# Side-chain swaps in an antibody Fv against a toxin

The target is a toxin with this sequence: MGIRWTASAAKHGVDREDALNAILHQIYHVEQFDEPRVDPGTRPDLFIGPARDGLRILEVMAVITPPSDLLIFHVMEARQKILDIAERETEK

The binder is an antibody Fv, which starts as: VH: QVQLVQSGAEVKKPGSSVKVSCKASGYTYPFARISWVRQAPGQGLEWIGGISLLFGIGNYNAKFQGRVTITVDKSTTTAYMELSSLRSEDTAVYFCARPGTLSRRNTNDVWGQGTTVTVSS VL: DIQMTQSPSSLSASVGDRVTITCKASQSIYSFLAWYQQKPGKAPKFLIYAAKRLASGVPDRFSGSGSGTDFTLTISSLQPEDFATYFCQQRASTSLTFGQGTKLEIK

Structure prediction before any mutation:
């Protein structure tokens, strides 16, 4: 298993350990959330989960290469727009 | 389509250990987390701890720290919960669960059938 | 840890009644609250997630509301199969902290 980080993953100042915690303890996981951004032809996934303090909820976007390689390119406190999308996935 | 099947009932003496298994069958979500919850007779639900299937990293309720070990065998998609230094108040039904996520494949929780552990002399 | 407090701890009701069960968190959990139904000898059954979304196969007489710290489960017209114990659970942290439960009994 390999975990890699782009420079953009650090843009919002969230510690890598908190981003990993959000993936480990995910509340929501939306597969193929967005159009390809990092690699041509690979759609990223969205994870919603807590930071280590259990108080902040994070959004984490990563490209997953089977079986378990991750390229994390976006981490920040979850935006309401993103939480709304995650909730709507269950109404279909 | 996903099922969690737990090992059978156990009768144990105080001071011993018990190890309960929880095998996931059917569709296996690679980022899934298995949680362990117990319920003593006539009591509510008590979270013990959980483990990430992908990372094999666990966390525990502080109440059980030092007595509980949660592990996973990825090759068989089986989680294990071992509780040591058993006492009579550890008599309970032990459940494993895979909490749901907002994914088209994983919106609902899945619960095992429960494993009764009786601690008596 | 985030503490979850349910009220009432028990209540008696008749078929056809409207019942309300409340759950309060010790700190904001946003909308990350689940409700479960449990009958004796069975595993808990998932009813509601994200405070207000019905799980698959749950009848629409069940509804959930609230955000932040105060949450409510409502059964609009009680049916015989609804006599059970109900638990809330927060999902905003790494722990799966439950309320102490509400036993709903037939009057």
């Amino acid at each position: 298993m390999g975990i890699r980080w782009t420079a953009s993953a650090a843009k919002h100042g969230v510690d890598r350990e908190d981003a990993l915690n959000a993936i480990l303890h995910q509340i929501y996981h939306v597969e193929q959330f967005d159009e390809p951004r990092v690699d041509p032809g690979t759609r990223p996934d969205l994870f919603i989960g807590p930071a280590r303090d259990g108080l902040r909820i994070l959004e984490v976007m990563a490209v997953i290469t089977p079986p378990s390689d991750l390229l994390i390119f976006h981490v920040m406190e979850a935006r309401q727009k993103i939480l709304d999308i995650a909730e709507r996935e269950t109404e279909k | 389509q996903v099922q969690l099947v737990q090992s059978g009932a156990e009768v144990k003496k105080p001071g011993s250990s018990v190890k309960v298994s929880c095998k996931a069958s059917g569709y296996t979500y690679p980022f899934a987390r298995i949680s362990w919850v117990r319920q003593a007779p006539g009591q509510g639900l008590e979270w013990i701890g959980g483990i990430s299937l992908l990372f094999g990293i666990g966390n525990y309720n502080a109440k059980f720290q030092g007595r509980v070990t949660i592990t996973v065998d990825k090759s068989t998609t089986t989680a294990y919960m071992e509780l040591s230094s058993l006492r009579s108040e550890d008599t309970a039904v032990y459940f494993c669960a895979r909490p749901g996520t907002l994914s088209r494949r994983n919106t609902n929780d899945v619960w095992g059938q429960g494993t009764t552990v009786t601690v008596s002399s | 840890d985030i503490q979850m407090t349910q009220s009432p701890s028990s209540l008696s009701a008749s078929v056809g009644d409207r019942v309300t069960i409340t759950c309060k968190a010790s700190q904001s959990i946003y909308s990350f609250l689940a409700w479960y139904q449990q009958k004796p000898g069975k595993a808990p059954k998932f009813l509601i997630y994200a405070a207000k979304r019905l799980a698959s196969g749950v009848p629409d007489r069940f509804s959930g509301s609230g955000s932040g710290t105060d949450f409510t489960l409502t059964i609009s017209s009680l049916q015989p199969e609804d006599f059970a114990t109900y638990f809330c659970q927060q999902r905003a942290s790494t722990s799966l902290t439950f309320g102490q439960g509400t036993k709903l009994e037939i009057k």

The site centres on target residues I23 to E31, where a helix leads into a strand, with a hydrophobic patch and an acidic C-terminal stretch nearby. Binder residues carry H: (heavy chain) or L: (light chain), and unprefixed residues belong to the target. Numbering is sequential along each chain.

All structures and effects are computed, by modelling each complex and rating its interface, rather than measured. Each step is compared with the baseline, the best design so far.

## 1. H:R33Y and H:I57V

This pair is predicted to be deleterious and is dropped. In the baseline, H:R33 rests against H25 and H:I57 against L24, both on the helix. The variant cannot be placed reliably on the target, so its contacts offer no explanation.

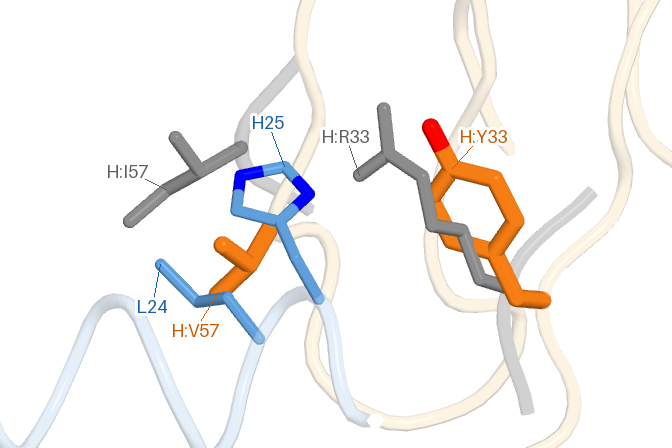
H:R33Y and H:I57V are overlaid on the baseline pose, with old side chains gray, new ones orange, and target L24 and H25 blue. In every panel, a dashed line is a polar contact in that particular model; the discussion ignores those that don't recur across predictions.

## 2. H:Y29A and L:F32I

The prediction is deleterious, and the baseline stands. H:Y29 hydrogen-bonds to Q26 and H29, while L:F32 lies against I27, Y28 and I57. The variant has no dependable pose, but removing both aromatic rings plausibly sacrifices these interactions.

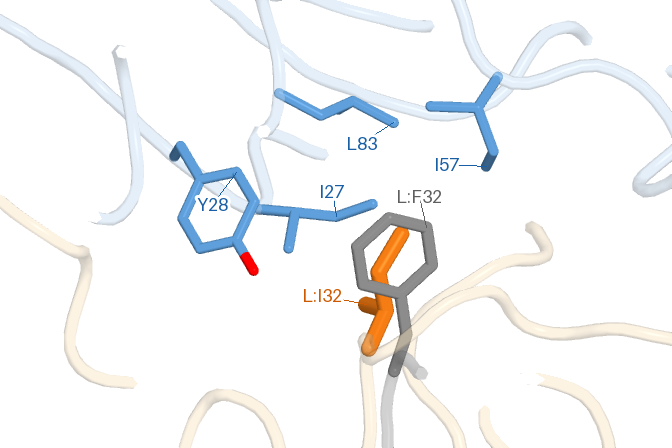
L:F32I is shown with target I27, Y28, I57 and L83.

## 3. H:P99F and L:T94S

These swaps are predicted to be strongly beneficial, and both enter the baseline. L:S94 keeps the threonine's contact with H25 and adds a hydrogen bond to N21. Elsewhere, L:Q27 gains one to the G54 backbone. Neither H:P99 nor H:F99 touches the target consistently, so any contribution there may come through the shape of CDR-H3.

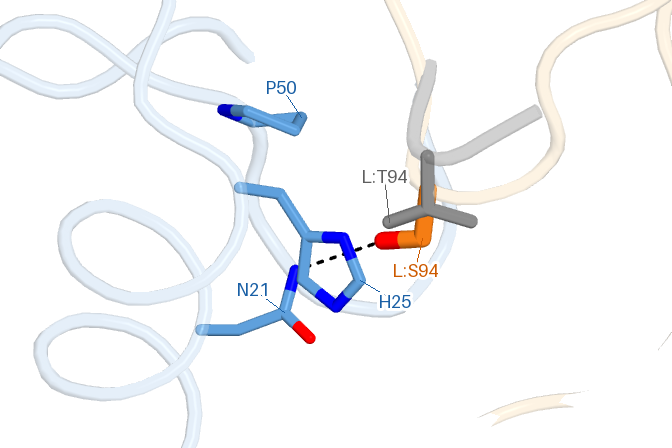
L:T94S is shown with target N21, H25 and P50.

## 4. H:Y29H and L:R91W

A strongly deleterious effect is predicted, so neither swap is kept. Histidine loses the tyrosine's hydrogen bonds to Q26 and H29, perhaps because it is shorter. L:W91 reaches H25, whereas the arginine only grazes I27. Although the light chain gains contacts, H:F31, H:L54 and H:F55 each lose packing, suggesting that the Fv shifts at the heavy chain's expense.

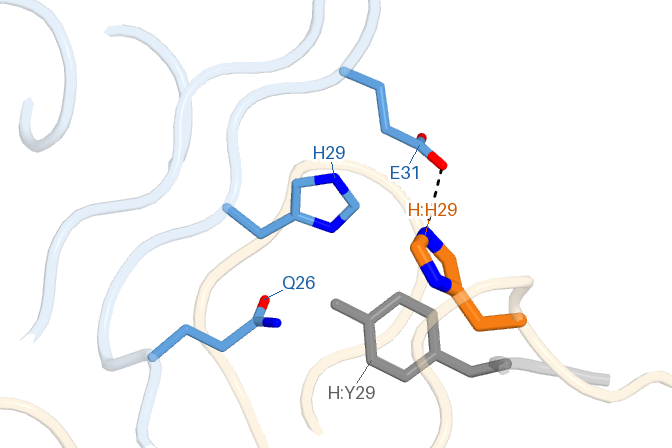
H:Y29H appears beside target Q26, H29 and E31.

## 5. H:I57R and H:N59M

This CDR-H2 pair is predicted to be deleterious and is discarded. H:R57 retains the contact with L24, adds L20 and forms a salt bridge with E17. H:M59, like the asparagine, stays marginal. These contacts do not explain the decline.

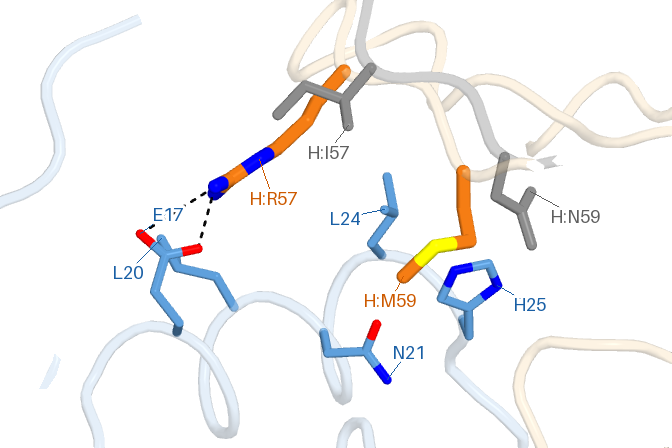
H:I57R and H:N59M appear with target E17, L20, N21, L24 and H25.

## 6. H:L102H and L:F32Y

The predicted effect is neutral, leaving the baseline unchanged. In CDR-H3, H:H102 preserves the leucine's packing and its backbone hydrogen bonds to I27 and H29, which need no particular side chain. L:Y32 still covers I27 and Y28 but loses I57. A salt bridge forms between L:R53 and E91 as another, between H:R104 and E89, disappears.

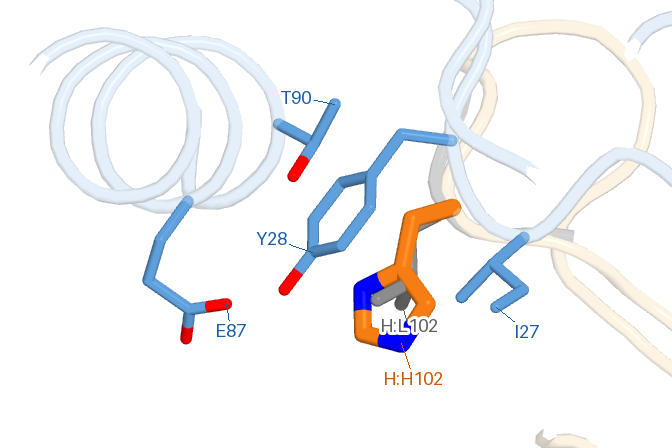
H:L102H is shown among target I27, Y28, E87 and T90.

## 7. H:S103H and L:R53Y

Together these swaps are predicted to be deleterious, and they are set aside. H:H103 keeps H29 and adds a hydrogen bond to E31. In CDR-L2, L:Y53 bonds to E87 and E91 but gives up the arginine's bonds to T90. The cost may lie in removing a positive charge beside acidic residues, or in the backbone bond lost between H:L102 and H29.

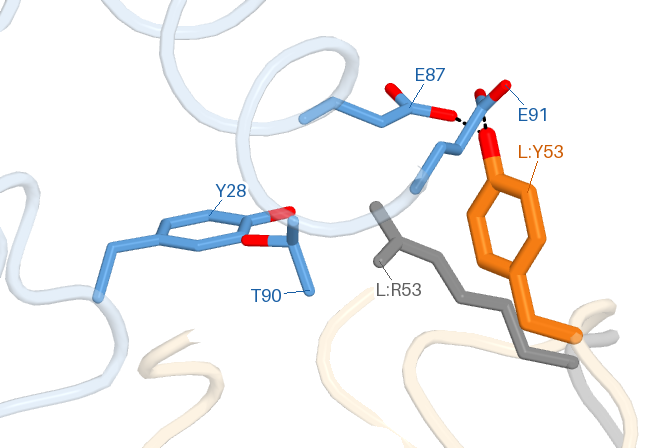
L:R53Y appears with target Y28, E87, T90 and E91.

## 8. H:S52D and L:Q27N

This step is predicted to be beneficial and becomes the baseline. H:D52 settles against L24, which the serine only brushes. L:N27 loses the glutamine's hydrogen bond to G54, while L:S94 gains one to H25. A closer fit around the helix may outweigh that loss, though neither swap is tested alone.

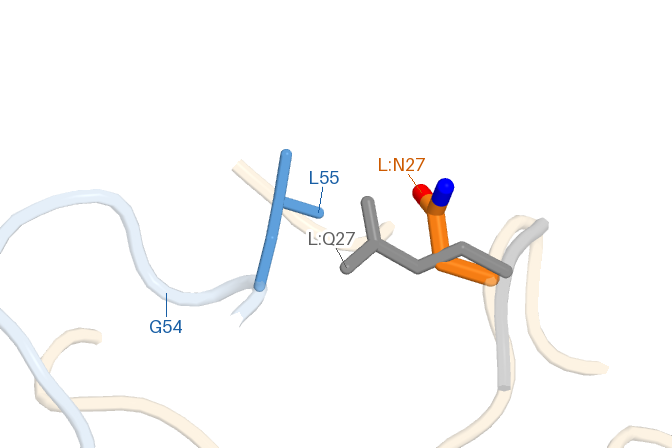
L:Q27N is shown near target G54 and L55.

## 9. H:L102I and L:R53K

These conservative swaps are predicted to be neutral and are not retained. H:I102 reproduces the leucine's backbone bonds and its packing against I27, Y28 and T90. L:K53 pairs with E91 instead of E87 and loses the bond to T90. Keeping both the hydrophobic character and the charge probably explains the tolerance.

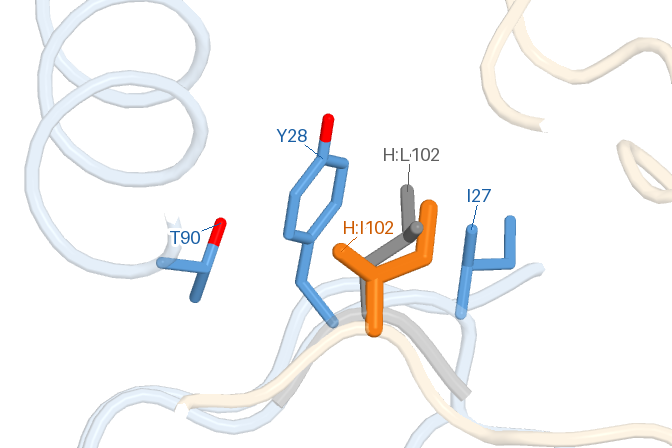
H:L102I appears beside target I27, Y28 and T90.

## 10. H:L102I and H:S103T

The combination is predicted to be beneficial, and both swaps carry forward. H:I102 keeps its backbone bonds but no longer packs against I27, and H:T103 stays on H29. Their neighbours gain: H:T101 reaches Y28 and H29, and H:R104 bonds to the E31 backbone, although L:R53 loses its salt bridge to E87. Adjacent β-branched residues may favor an extended loop alongside the target strand. Step 9 hints that the threonine matters, but does not isolate it.

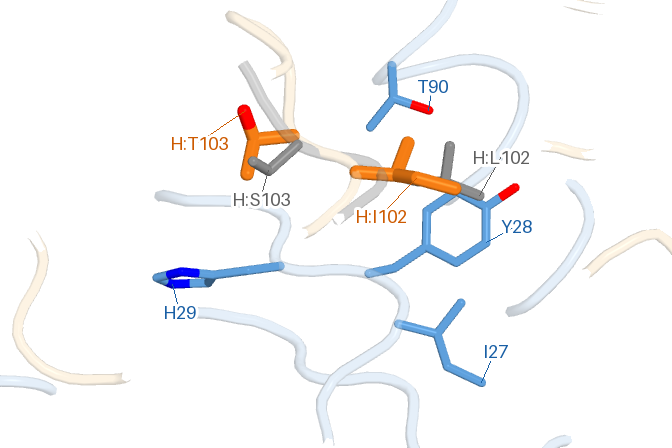
H:L102I and H:S103T are shown with target I27, Y28, H29 and T90.

## 11. H:F55S and H:T101S

Serine at both positions is predicted to be deleterious, and the baseline holds. H:F55 lies against hydrophobic I3 and L24, whereas H:S55 scarcely reaches L24. H:S101 keeps the hydrogen bond to Q26 but, lacking threonine's methyl group, loses Y28 and H29. H:Y29 also loses its hydrogen bonds. Reduced nonpolar packing is a likely contributor.

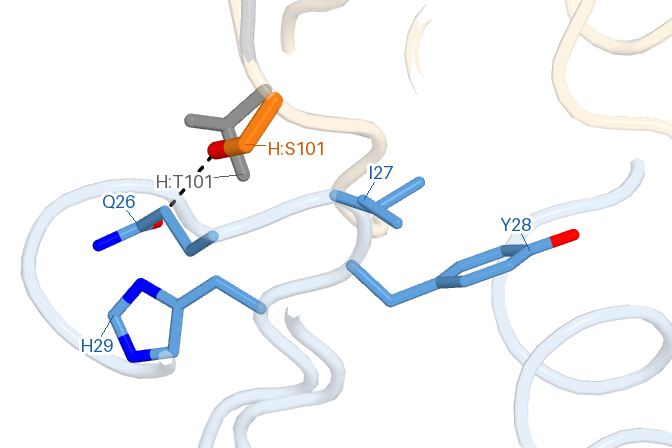
H:T101S appears with target Q26, I27, Y28 and H29.

## 12. L:F32K and L:S93F

This light-chain pair is predicted to be strongly deleterious and is rejected. L:K32 still contacts I27 and Y28, even hydrogen-bonding to the latter, but loses I57. L:F93 spreads across P50, G54, L55 and I57, where serine makes little contact. Placing a charge on a largely nonpolar surface may be costly, and the new ring may displace the Fv, since H:T101 and H:R104 lose their step 10 gains.

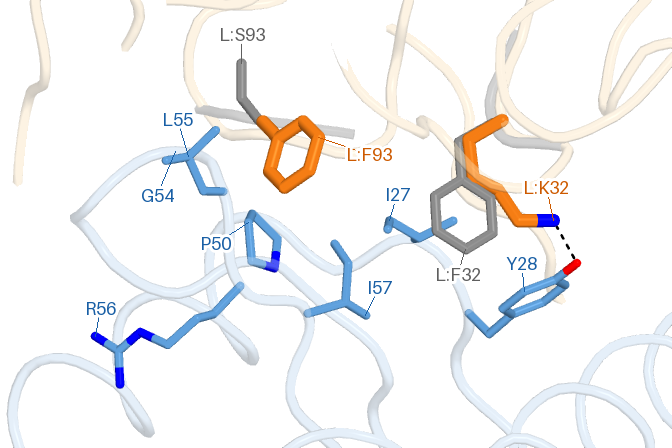
L:F32K and L:S93F are shown with target I27, Y28, P50 and G54 to I57.

## 13. H:R33W and H:L54W

The prediction for the tryptophans is strongly deleterious, and neither is adopted. H:W33 contacts I23 and L24 in place of the arginine's L24 and H25, while H:W54 meets P67 instead of M1. H:Y29 loses its bonds to Q26 and H29, suggesting that the added bulk pushes the heavy-chain loops out of position.

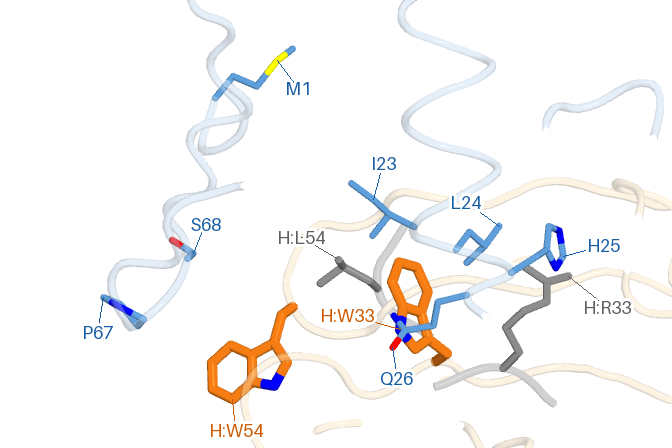
H:R33W and H:L54W appear with target M1, I23 to Q26, P67 and S68.

## 14. H:L54I and L:F32G

These swaps are predicted to be strongly deleterious, so the baseline remains. H:I54 keeps the leucine's contact with M1, but L:G32 leaves behind the ring's contacts with I27, Y28 and I57. H:T101 also loses Y28 and H29. The missing ring is the likelier cause, although the swaps are not separated.

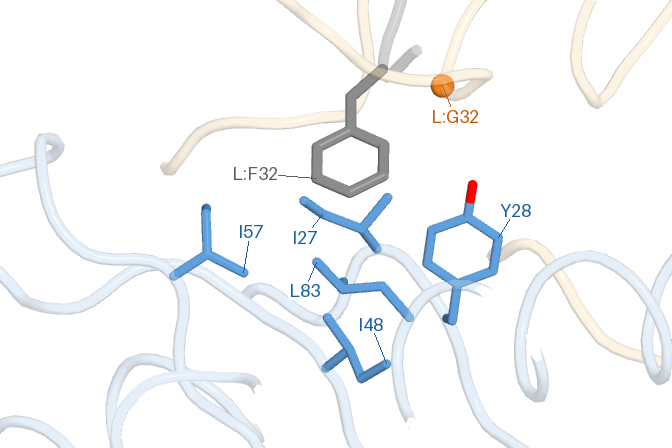
L:F32G is shown with target I27, Y28, I48, I57 and L83.

## 15. H:T103S and L:S94I

A deleterious effect is predicted, and the pair is dropped. H:S103 still touches H29, but H:R104 loses its bond to the E31 backbone. L:I94 keeps H25 and adds P50, yet has no hydroxyl to bond with N21. Either lost hydrogen bond could contribute.

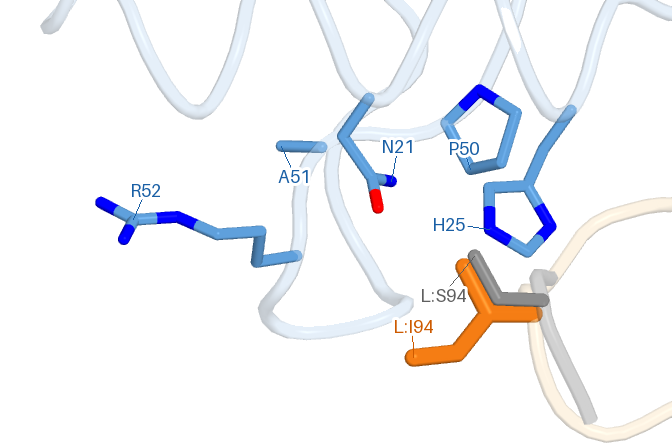
L:S94I appears with target N21, H25, P50, A51 and R52.

## The resulting design and the target's preferences

The best design is the step 10 baseline, which carries H:S52D, H:P99F, H:L102I, H:S103T, L:Q27N and L:T94S. Relative to the start, this set is predicted to be strongly beneficial, and the interface is modelled with confidence.

Its sequence is: VH: QVQLVQSGAEVKKPGSSVKVSCKASGYTYPFARISWVRQAPGQGLEWIGGIDLLFGIGNYNAKFQGRVTITVDKSTTTAYMELSSLRSEDTAVYFCARFGTITRRNTNDVWGQGTTVTVSS VL: DIQMTQSPSSLSASVGDRVTITCKASNSIYSFLAWYQQKPGKAPKFLIYAAKRLASGVPDRFSGSGSGTDFTLTISSLQPEDFATYFCQQRASSSLTFGQGTKLEIK

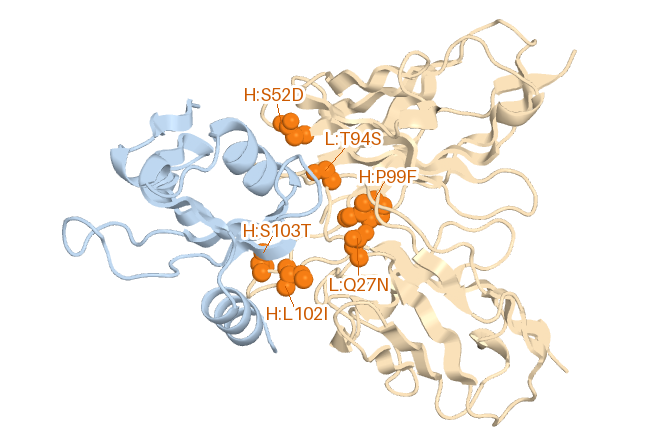
The whole complex shows the target in pale blue, the binder in pale orange, and side chains changed from the start as orange spheres.

The predictions favor a CDR-H3 that pairs backbone to backbone with target I27 and H29, using the β-branched run H:T101, H:I102 and H:T103. Its middle position also tolerates leucine or histidine. Aromatic residues surround this core: H:Y29 hydrogen-bonds to Q26 and H29, H:F31 and H:F55 cover the hydrophobic patch, and phenylalanine or tyrosine at L:32 covers I27 and Y28.

At the edges, the favored designs place a small hydroxyl side chain at L:94 beside N21 and H25, and positive charges at L:52, L:53 and H:104 near the acidic stretch. They also carry H:D52 against L24, along with H:F99 and L:N27, whose individual roles are unresolved.

The predictions disfavor variants that shrink or remove the rings at H:29, H:55 or L:32, or that put large aromatics at H:33. Extra local contacts are a poor guide when those along the central strand are lost. Because every swap is tested in a pair, these position-specific preferences remain inferences.